# Fitting a nanobody to a bacterial recombinase domain

How do you grip a surface where oily side chains sit beside acids and amides? Burying nonpolar surface is favorable, but a polar group that loses its water needs a new partner. That is the problem at this site on a bacterial resolvase/invertase-type recombinase catalytic domain-containing protein. All structures and binding outcomes here are predictions, with no measurements behind them.

Target sequence: MYQTEFCEVKYEPNYNVVFVKWKKFCCNEDYRAPLEYALNIIKEHENCAYVADTRSGFENIPEDTRWVADYFMPKAVEYGCKCIYFIIDEKNSLKEELEGQASDSSDIIAFKYIYNLDEVEAVDA

Starting nanobody: EVQLVESGGGLVQPGGSLTLSCAASGFTISWLPMAWYRQAPGKKRELVAGISNKGSTKYMDSVKGRFTISRDNAKNSVYLQMNSLRAEDTAVYYCATKHLVAGGGFLYRFEPLWGQGTLVTVSS

Co-folded model of the target and the binder:
Amino acid sequence: MYQTEFCEVKYEPNYNVVFVKWKKFCCNEDYRAPLEYALNIIKEHENCAYVADTRSGFENIPEDTRWVADYFMPKAVEYGCKCIYFIIDEKNSLKEELEGQASDSSDIIAFKYIYNLDEVEAVDA
Amino acid sequence: EVQLVESGGGLVQPGGSLTLSCAASGFTISWLPMAWYRQAPGKKRELVAGISNKGSTKYMDSVKGRFTISRDNAKNSVYLQMNSLRAEDTAVYYCATKHLVAGGGFLYRFEPLWGQGTLVTVSS
């Protein structure tokens, strides 16, 4: 378990996912270090997926967005992650559009948009 | 700024060879599938060759055995080796991929990205 004033990162064995909950805005090392911890979990657990609770509602600074595209996502794919879930607010009217875009990119890594963690399929032992 | 830049096109005789290069900038290709397309005058753009992030390749039937797609992730580049060129290979060749774009609020999508193209002319 990894925890700061900005986020919580834990492995959820019932789902075989790393779960990241964002508490408030952060950037640079405060944003990237928790995600490095999450990458280690993904590396250590075969077929581990990534779940981010993003209902805190902040946007990344451009430098962090570039880091995600250039480092985090490539590493997650290298380590065997095949799906990224985003927990979104039920008031988000764009869900159908986002799921359509996620379906178009599933040949690289799948993006799925859910309202709570229990929408992720549990792993049988 | 993200872009793909093709090079290596030119005039070549039938039976000749060319190597096309595509350099990516502003993003890394190491985790992405890459492809070459071509468009001859008056024709639809068609897939010539593709290469997965793991190096698995595919080719259109008419170029199989003559063309080889490859990638060099350290140079952030992809290549098309074209051998035994024929007049019907005359076209503008495009490098293509999908690149990751942020949509705000941690929302990501892949968008198509094309190079400007490089002309290959096979003529006696």
């Amino acid at each position: 378990m990894y925890q700061t004033e900005f986020c919580e990162v834990k492995y959820e064995p019932n789902y075989n996912v790393v779960f990241v909950k964002w508490k408030k805005f952060c950037c640079n090392e405060d944003y990237r270090a928790p995600l490095e911890y999450a990458l280690n979990i993904i590396k250590e657990h075969e077929n581990c997926a990534y779940v981010a609770d993003t209902r805190s509602g902040f946007e990344n600074i451009p430098e962090d967005t570039r880091w995600v595209a250039d480092y985090f996502m490539p590493k997650a794919v290298e380590y065997g992650c095949k799906c990224i879930y985003f927990i979104i607010d039920e008031k988000n009217s764009l869900k159908e559009e986002l799921e359509g875009q996620a379906s178009d990119s599933s040949d690289i890594i799948a993006f799925k948009y859910i309202y709570n963690l229990d929408e992720v399929e549990a792993v049988d032992a | 700024e993200v872009q793909l830049v093709e090079s290596g096109g030119g005039l070549v005789q039938p039976g000749g060879s060319l190597t096309l290069s595509c350099a990516a900038s502003g993003f890394t290709i190491s985790w992405l599938p890459m492809a070459w397309y071509r468009q001859a005058p008056g024709k639809k753009r068609e897939l010539v060759a593709g290469i997965s992030n793991k190096g698995s390749t595919k080719y259109m039937d008419s170029v199989k055995g003559r063309f080889t797609i490859s990638r060099d992730n350290a140079k952030n580049s992809v290549y098309l080796q074209m051998n035994s060129l024929r007049a019907e290979d005359t076209a503008v060749y495009y490098c293509a991929t999908k690149h990751l774009v942020a949509g705000g609020g941690f929302l990501y999508r892949f968008e198509p990205l094309w190079g400007q193209g490089t002309l290959v002319t096979v003529s006696s």

Numbering runs sequentially along each chain, not by an antibody scheme. The binder's CDR1 loop rests against target Met73, Pro74, Val77 and Ile108, while its CDR3 loop reaches across helices, loops and strands bearing aromatic residues. Each round mutates the reference, the best design so far, which at first is the starting nanobody.

## Round 1: p.Leu32Phe

Is predicted binding stronger or weaker with p.Leu32Phe? Weaker. Binder Leu32, in CDR1, rests against target Ile108. A rigid ring may fit there less easily, but the variant cannot be placed reliably, so that is only an inference. Leucine stays.

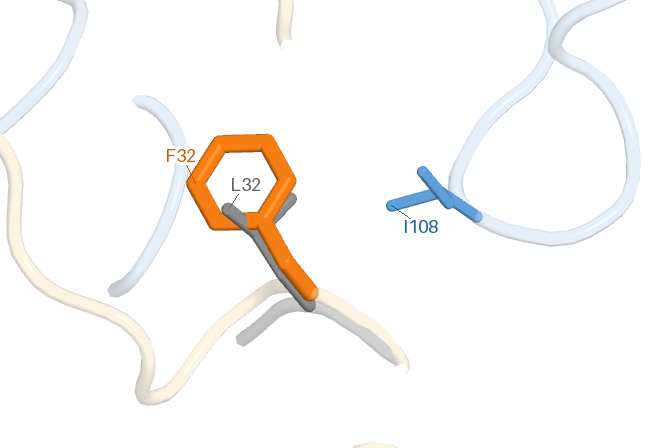
The p.Leu32Phe variant overlaid on the reference pose, with the old side chain gray, the new one orange and target Ile108 blue. Here and below, any dashes link polar atoms that lie close in one sampled model; a bond that most other predictions lack is treated as absent in the text.

## Round 2: p.Tyr108Thr

Does p.Tyr108Thr do anything to binding? Yes, it is predicted to weaken it. Binder Tyr108, in CDR3, hydrogen-bonds to target Asn60 and nestles among Val68, Met73, Phe86 and Phe111. Threonine keeps a hydroxyl but probably lacks the reach to fill that space. Its pose is uncertain, and the reference stands.

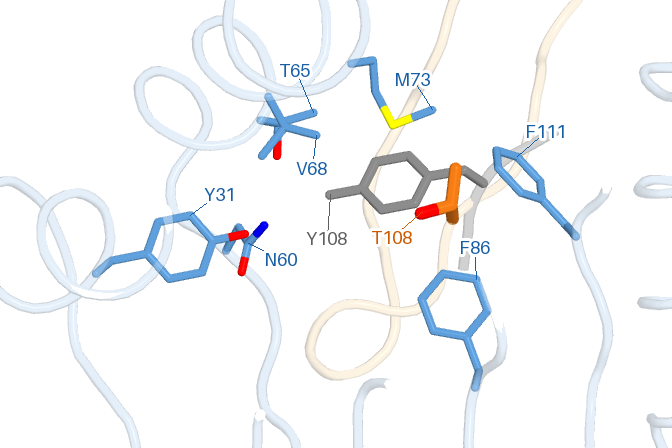
The p.Tyr108Thr site with target Asn60, Val68, Met73, Phe86 and Phe111.

## Round 3: p.Trp31Phe/p.Phe110Leu

Suppose p.Trp31Phe/p.Phe110Leu were present. Would this be a poorer binder? Yes, the prediction is a poorer one. Binder Trp31 covers target Met73, Pro74, Val77 and Ile108, while binder Phe110, in CDR3, meets target Ser105, Ile108, Ile109 and Phe111. Both replacements offer less nonpolar surface, but no dependable structure emerges and neither can be blamed alone. The pair is dropped.

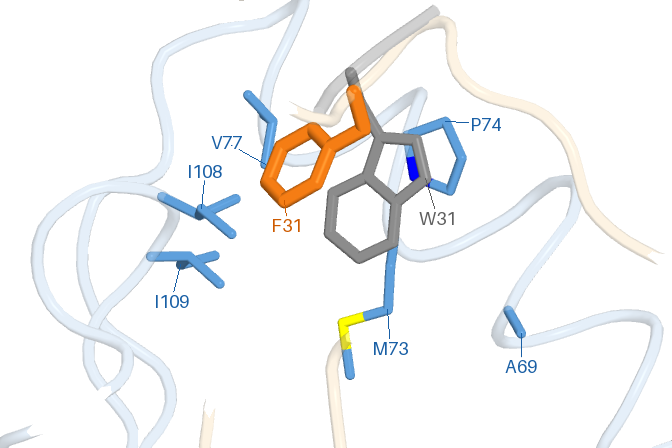
An overlay of p.Trp31Phe on the reference pose, near target Met73, Pro74, Val77 and Ile108.

## Round 4: p.Tyr108Asp

Which word fits binding with p.Tyr108Asp, stronger or weaker? Weaker, as computed. The mutation trades the binder's ring for a short carboxylate, which would probably be costly to bury beside target Met73, Phe86 and Phe111. The new contacts are unresolved, and tyrosine stays.

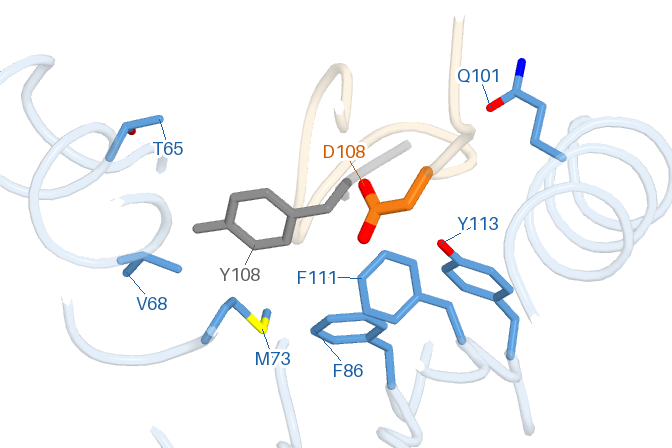
An overlay of p.Tyr108Asp on the reference pose, among target Val68, Met73, Phe86 and Phe111.

## Round 5: p.Lys98Arg/p.Tyr108Asp

Does p.Lys98Arg/p.Tyr108Asp affect binding at all? Yes, modelled binding weakens. Binder Lys98, early in CDR3, hydrogen-bonds to the backbone of target Asp104. Arginine preserves the positive charge, but its effect is unreadable here: the pose is doubtful, and the aspartate is already unfavorable alone. Neither is kept.

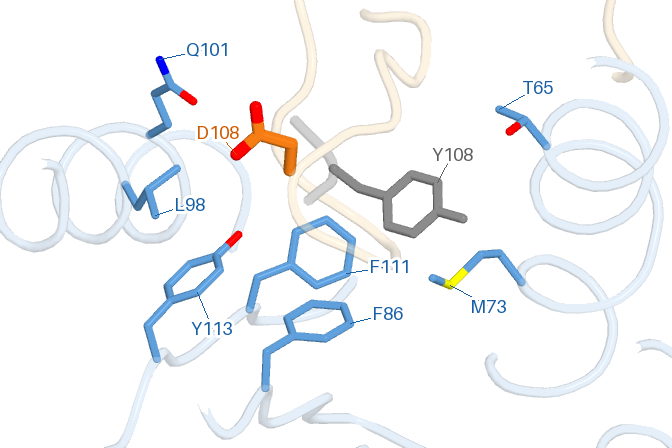
This pair's p.Tyr108Asp on the reference pose, with target Met73, Phe86, Phe111 and Tyr113.

## Round 6: p.Phe27Arg/p.Trp31Leu

Would p.Phe27Arg/p.Trp31Leu make a poorer binder? Yes, according to the prediction. In CDR1, binder Phe27 only grazes target Asp70, whereas binder Trp31 lies broadly against a helix. Any attraction between arginine and that acid may be outweighed by losing tryptophan's large ring, though there is no trustworthy pose to check. The reference holds.

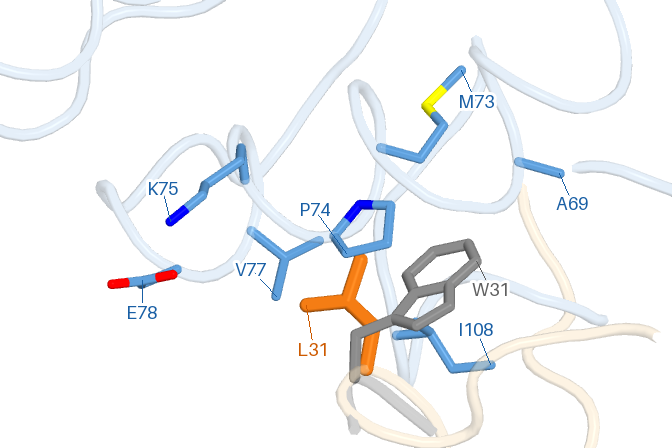
An overlay of p.Trp31Leu on the reference pose, beside target Met73, Pro74, Val77 and Ile108.

## Round 7: p.Trp31Ser/p.Leu107Tyr

Stronger or weaker with p.Trp31Ser/p.Leu107Tyr? Weaker, by computation. Serine removes most of binder Trp31's surface, while tyrosine adds bulk where binder Leu107, in CDR3, meets target Leu98 and Tyr113. Either could hurt, and the variant's placement is unclear. Both are set aside.

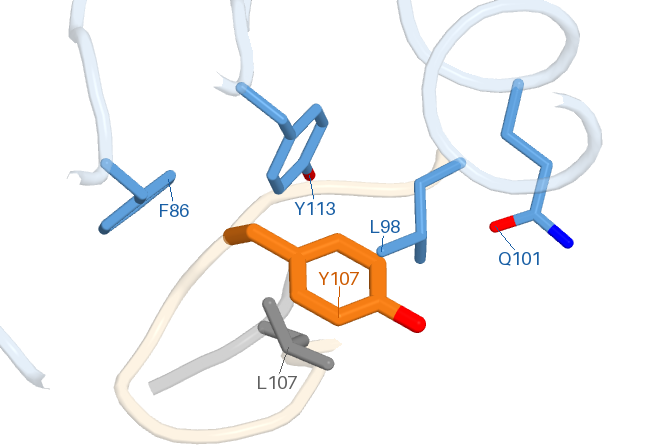
An overlay of p.Leu107Tyr on the reference pose, with target Phe86, Leu98, Gln101 and Tyr113.

## Round 8: p.Tyr108Ile

Does p.Tyr108Ile change binding? Yes, it lowers the predicted strength. Isoleucine is oily, like much of this pocket, but has neither a flat ring nor a hydroxyl for target Asn60. Although the geometry is unsettled, hydrophobicity alone seems insufficient. Tyrosine remains.

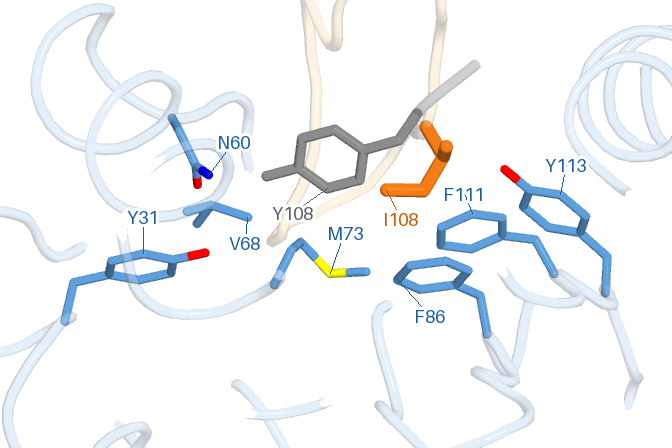
The p.Tyr108Ile site with target Asn60, Val68, Met73, Phe86 and Phe111.

## Round 9: p.Leu32Trp/p.Leu107Val

Suppose the nanobody carried p.Leu32Trp/p.Leu107Val. Would it bind less well? Yes, that is the expectation. Binder position 32 grows beside target Ile108, and binder position 107 shortens beside target Leu98 and Tyr113. Crowding and lost reach are both plausible, but no credible pose distinguishes them. Both leucines stay.

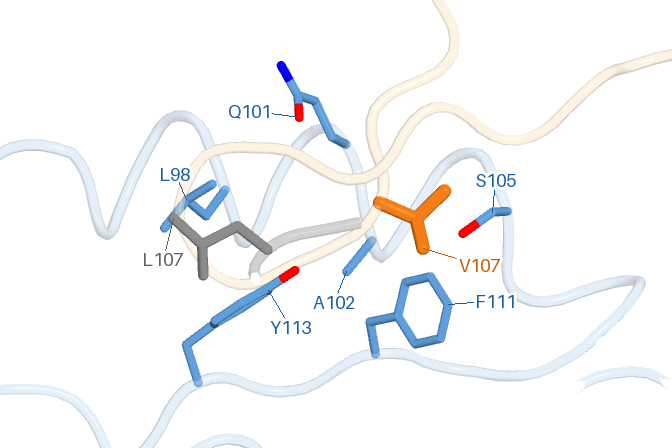
An overlay of p.Leu107Val on the reference pose, near target Leu98, Gln101, Phe111 and Tyr113.

## Round 10: p.Thr28Asp/p.Tyr108Ser

Pick the word for binding with p.Thr28Asp/p.Tyr108Ser: stronger or weaker? Weaker, as modelled. Binder Thr28, in CDR1, brushes target Asp70 and Pro74, so aspartate might face charge repulsion. Serine meanwhile strips the ring from binder position 108. The complex is too uncertain to confirm either explanation, and the reference is unchanged.

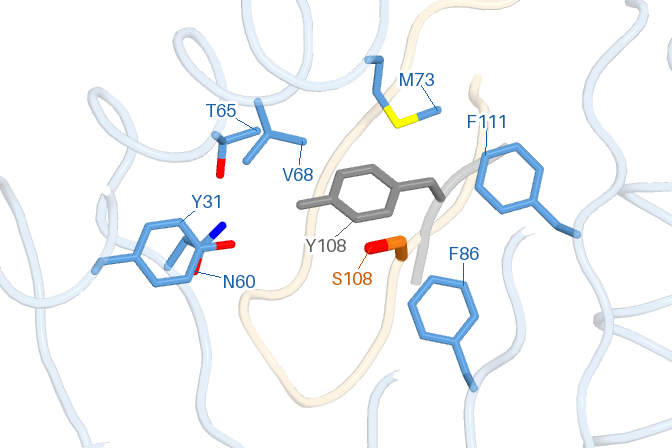
The p.Tyr108Ser site with target Asn60, Val68, Met73, Phe86 and Phe111.

## Round 11: p.Pro33Ser/p.Phe106Tyr

Does p.Pro33Ser/p.Phe106Tyr do anything to binding? Yes, it is predicted to strengthen it greatly. In CDR3, binder Phe106 lies against target Trp22, Tyr31, Thr54, Phe58 and Asn60. Tyrosine instead meets target Thr54 and Gly57 and forms a backbone-to-backbone hydrogen bond with Phe58. In CDR1, serine gives up proline's contact with target Ile108 and only skims Asp107.

Elsewhere, binder Trp31 reaches target Ala69, and binder Leu100 and the Gly103 backbone engage target Thr65, although binder Tyr108 loses its backbone bond to target Tyr113. The gain may reflect a reseated CDR3, and neither mutation can take sole credit. This variant becomes the reference.

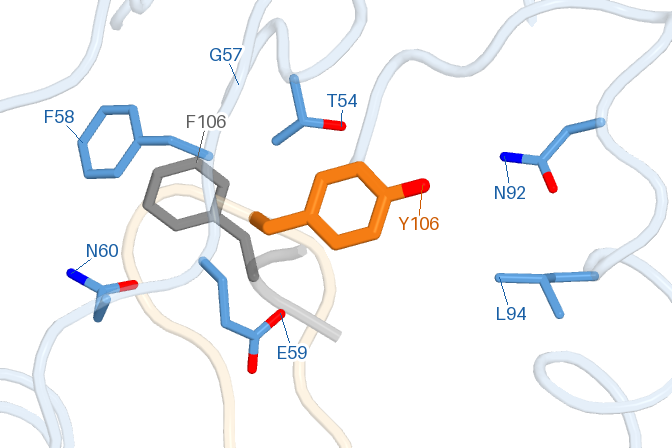
The p.Phe106Tyr site with target Thr54, Gly57, Phe58 and Asn60.

## Round 12: p.Gly103Tyr

Would adding p.Gly103Tyr make a poorer binder? No, a better one is predicted. Binder Gly103 offers a backbone hydrogen bond to target Thr65. Tyrosine at this CDR3 position instead lies against target Leu94 and Leu98 and hydrogen-bonds to Glu97. A ring with a polar tip appears to suit this partly oily, partly acidic helix.

The pose shifts as well. Binder Tyr106 gains target Trp22 and binder Leu100 moves from target Thr65 to Phe111, while binder Gly104 loses a backbone bond to target Tyr31. The mutation is carried forward.

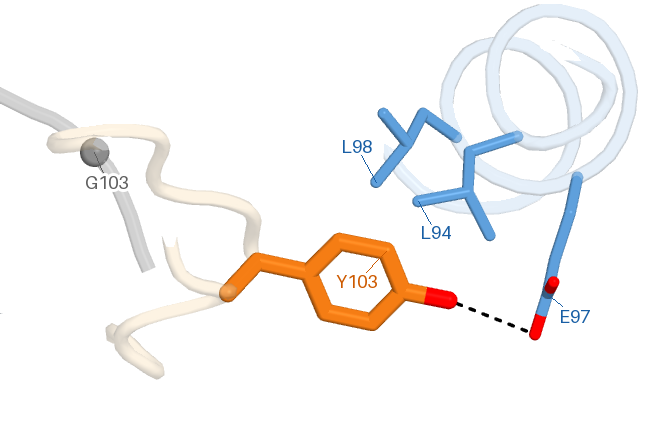
The p.Gly103Tyr site with target Leu94, Glu97 and Leu98, the previous binder overlaid on the new pose.

## Round 13: p.Tyr106Leu/p.Phe110Leu

Is binding stronger or weaker with p.Tyr106Leu/p.Phe110Leu? Stronger, in the prediction. In the reference, binder Tyr106 touches target Trp22, Tyr31, Phe58, Glu59 and Asn60 and hydrogen-bonds to the backbones of Cys26 and Phe58. Leucine simply fits against target Trp22, Thr54 and Phe58. At binder position 110, leucine keeps target Phe111 but lets go of Ser105 and Ile109.

Binder Ser33 also exchanges a hydrogen bond to target Asp107 for contact with Ile108. These changes are mostly losses and do not explain the improvement. Both leucines enter the reference.

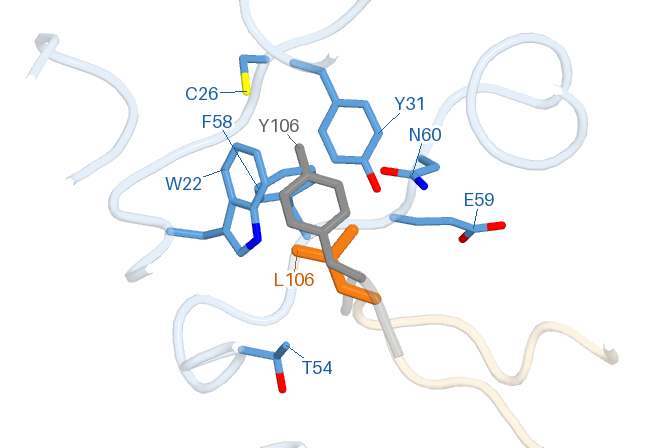
The p.Tyr106Leu site with target Trp22, Cys26, Thr54 and Phe58.

## Round 14: p.Leu106Gly/p.Arg109Gly

Does p.Leu106Gly/p.Arg109Gly alter binding at all? Not really, the computed effect is about neutral. Binder position 106 loses its packing against target Trp22, Thr54 and Phe58 but makes a backbone hydrogen bond to Asn60. Binder Arg109, also in CDR3, bonds to the backbone of target Glu97 and leans on Leu98, whereas glycine makes only glancing contact.

Binder Thr28 and Trp31 gain hydrogen bonds to target Asp70 and Ala69, respectively, while binder Tyr108 loses its bond to target Asn60. Gains in CDR1 may offset losses in CDR3. The reference stays.

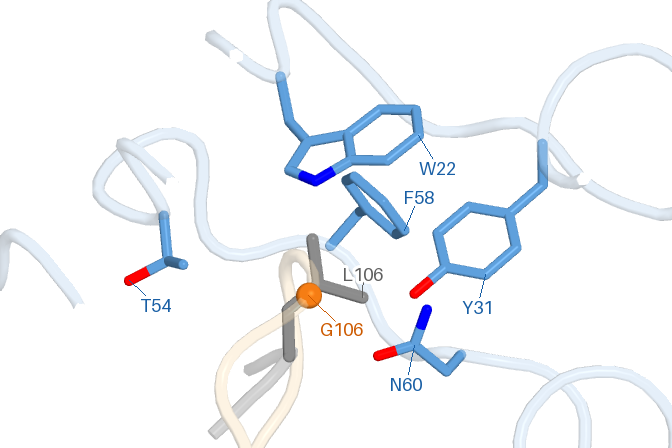
The p.Leu106Gly site with target Trp22, Thr54, Phe58 and Asn60.

## Round 15: p.Ser33Pro/p.Tyr103Leu

Suppose p.Ser33Pro/p.Tyr103Leu were present. Would binding suffer? No, it is expected to improve. The restored proline touches target Ile108, as serine does, and may stiffen CDR1. Binder Tyr103 rests on target Leu98, while leucine only brushes Leu94, Leu98 and Tyr113.

The benefit may lie elsewhere: binder Trp31 gains target Ile108 and binder Leu110 gains target Asp107. Against that, binder Asn53 leaves target Ile108, and binder Arg109 loses its bond to the backbone of target Glu97. The mutations are carried forward together, their separate effects unknown.

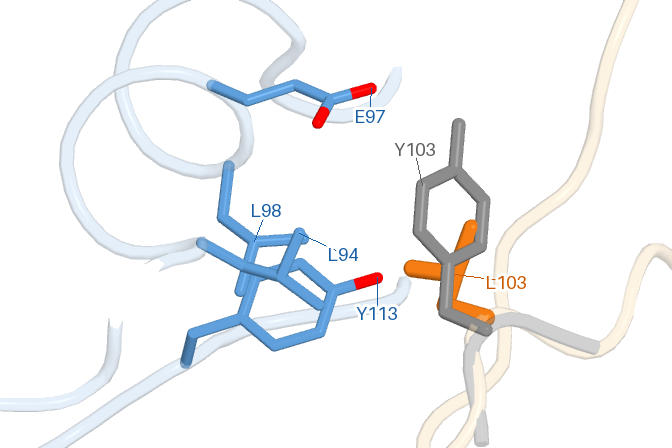
The p.Tyr103Leu site with target Leu94, Glu97, Leu98 and Tyr113.

## Round 16: p.Arg109Gly

Stronger or weaker with p.Arg109Gly alone? Much weaker, as predicted. In this reference, binder Arg109 forms a salt bridge with target Glu97 and both touches and hydrogen-bonds to Gln101. Glycine can supply none of that side-chain chemistry. The pose shifts, and target Asp107 loses its salt bridge with binder Lys98 and its contact with binder Leu110.

Why is the same mutation tolerated in round 14? There, arginine has no salt bridge to lose and a second mutation accompanies it, so its value probably depends on context. Arginine stays.

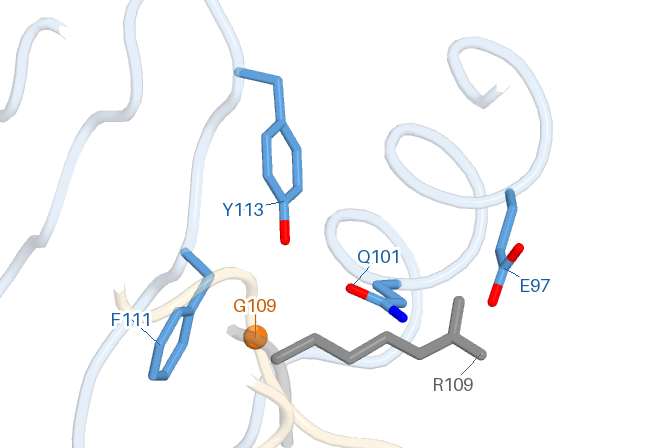
The p.Arg109Gly site with target Glu97, Gln101, Phe111 and Tyr113.

## What this target wants

The best design is the round 15 variant, which has a confidently modelled interface and is predicted to bind far better than the start. Its net change is p.Gly103Leu/p.Phe106Leu/p.Phe110Leu.

Final sequence: EVQLVESGGGLVQPGGSLTLSCAASGFTISWLPMAWYRQAPGKKRELVAGISNKGSTKYMDSVKGRFTISRDNAKNSVYLQMNSLRAEDTAVYYCATKHLVALGGLLYRLEPLWGQGTLVTVSS

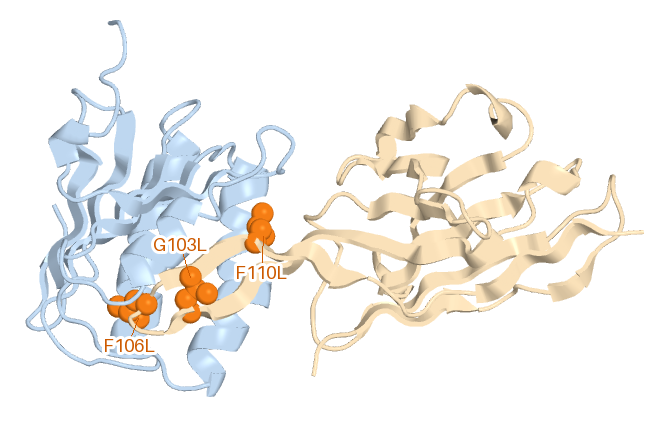
The final complex, with the target pale blue, the binder pale orange and side chains that differ from the start as orange spheres.

The predictions favor aromatic anchors at binder positions 108 and 31. Tyr108 combines packing against target Val68 and Phe86 with a hydrogen bond to Asn60, and threonine, aspartate and isoleucine each fall short in the starting design. Binder Trp31 covers target Met73, Pro74, Val77 and Ile108, though its replacements are tested only in pairs.

Around these anchors, the predictions favor moderate nonpolar side chains. Binder Leu100, Leu106, Leu107 and Leu110 meet target Met73, Trp22, Phe86 and Phe111, respectively, and binder Pro33 meets target Ile108. At binder position 103, tyrosine beats glycine, and the best design carries leucine. The target's acids are matched by positive charges, with binder Lys98 at target Asp107 and binder Arg109 at target Glu97.

The changes to avoid, on these predictions, are shrinking either aromatic anchor, putting an acid in the pocket that binder Tyr108 fills, enlarging binder Leu32 to a ring, and removing binder Arg109 once its salt bridge has formed.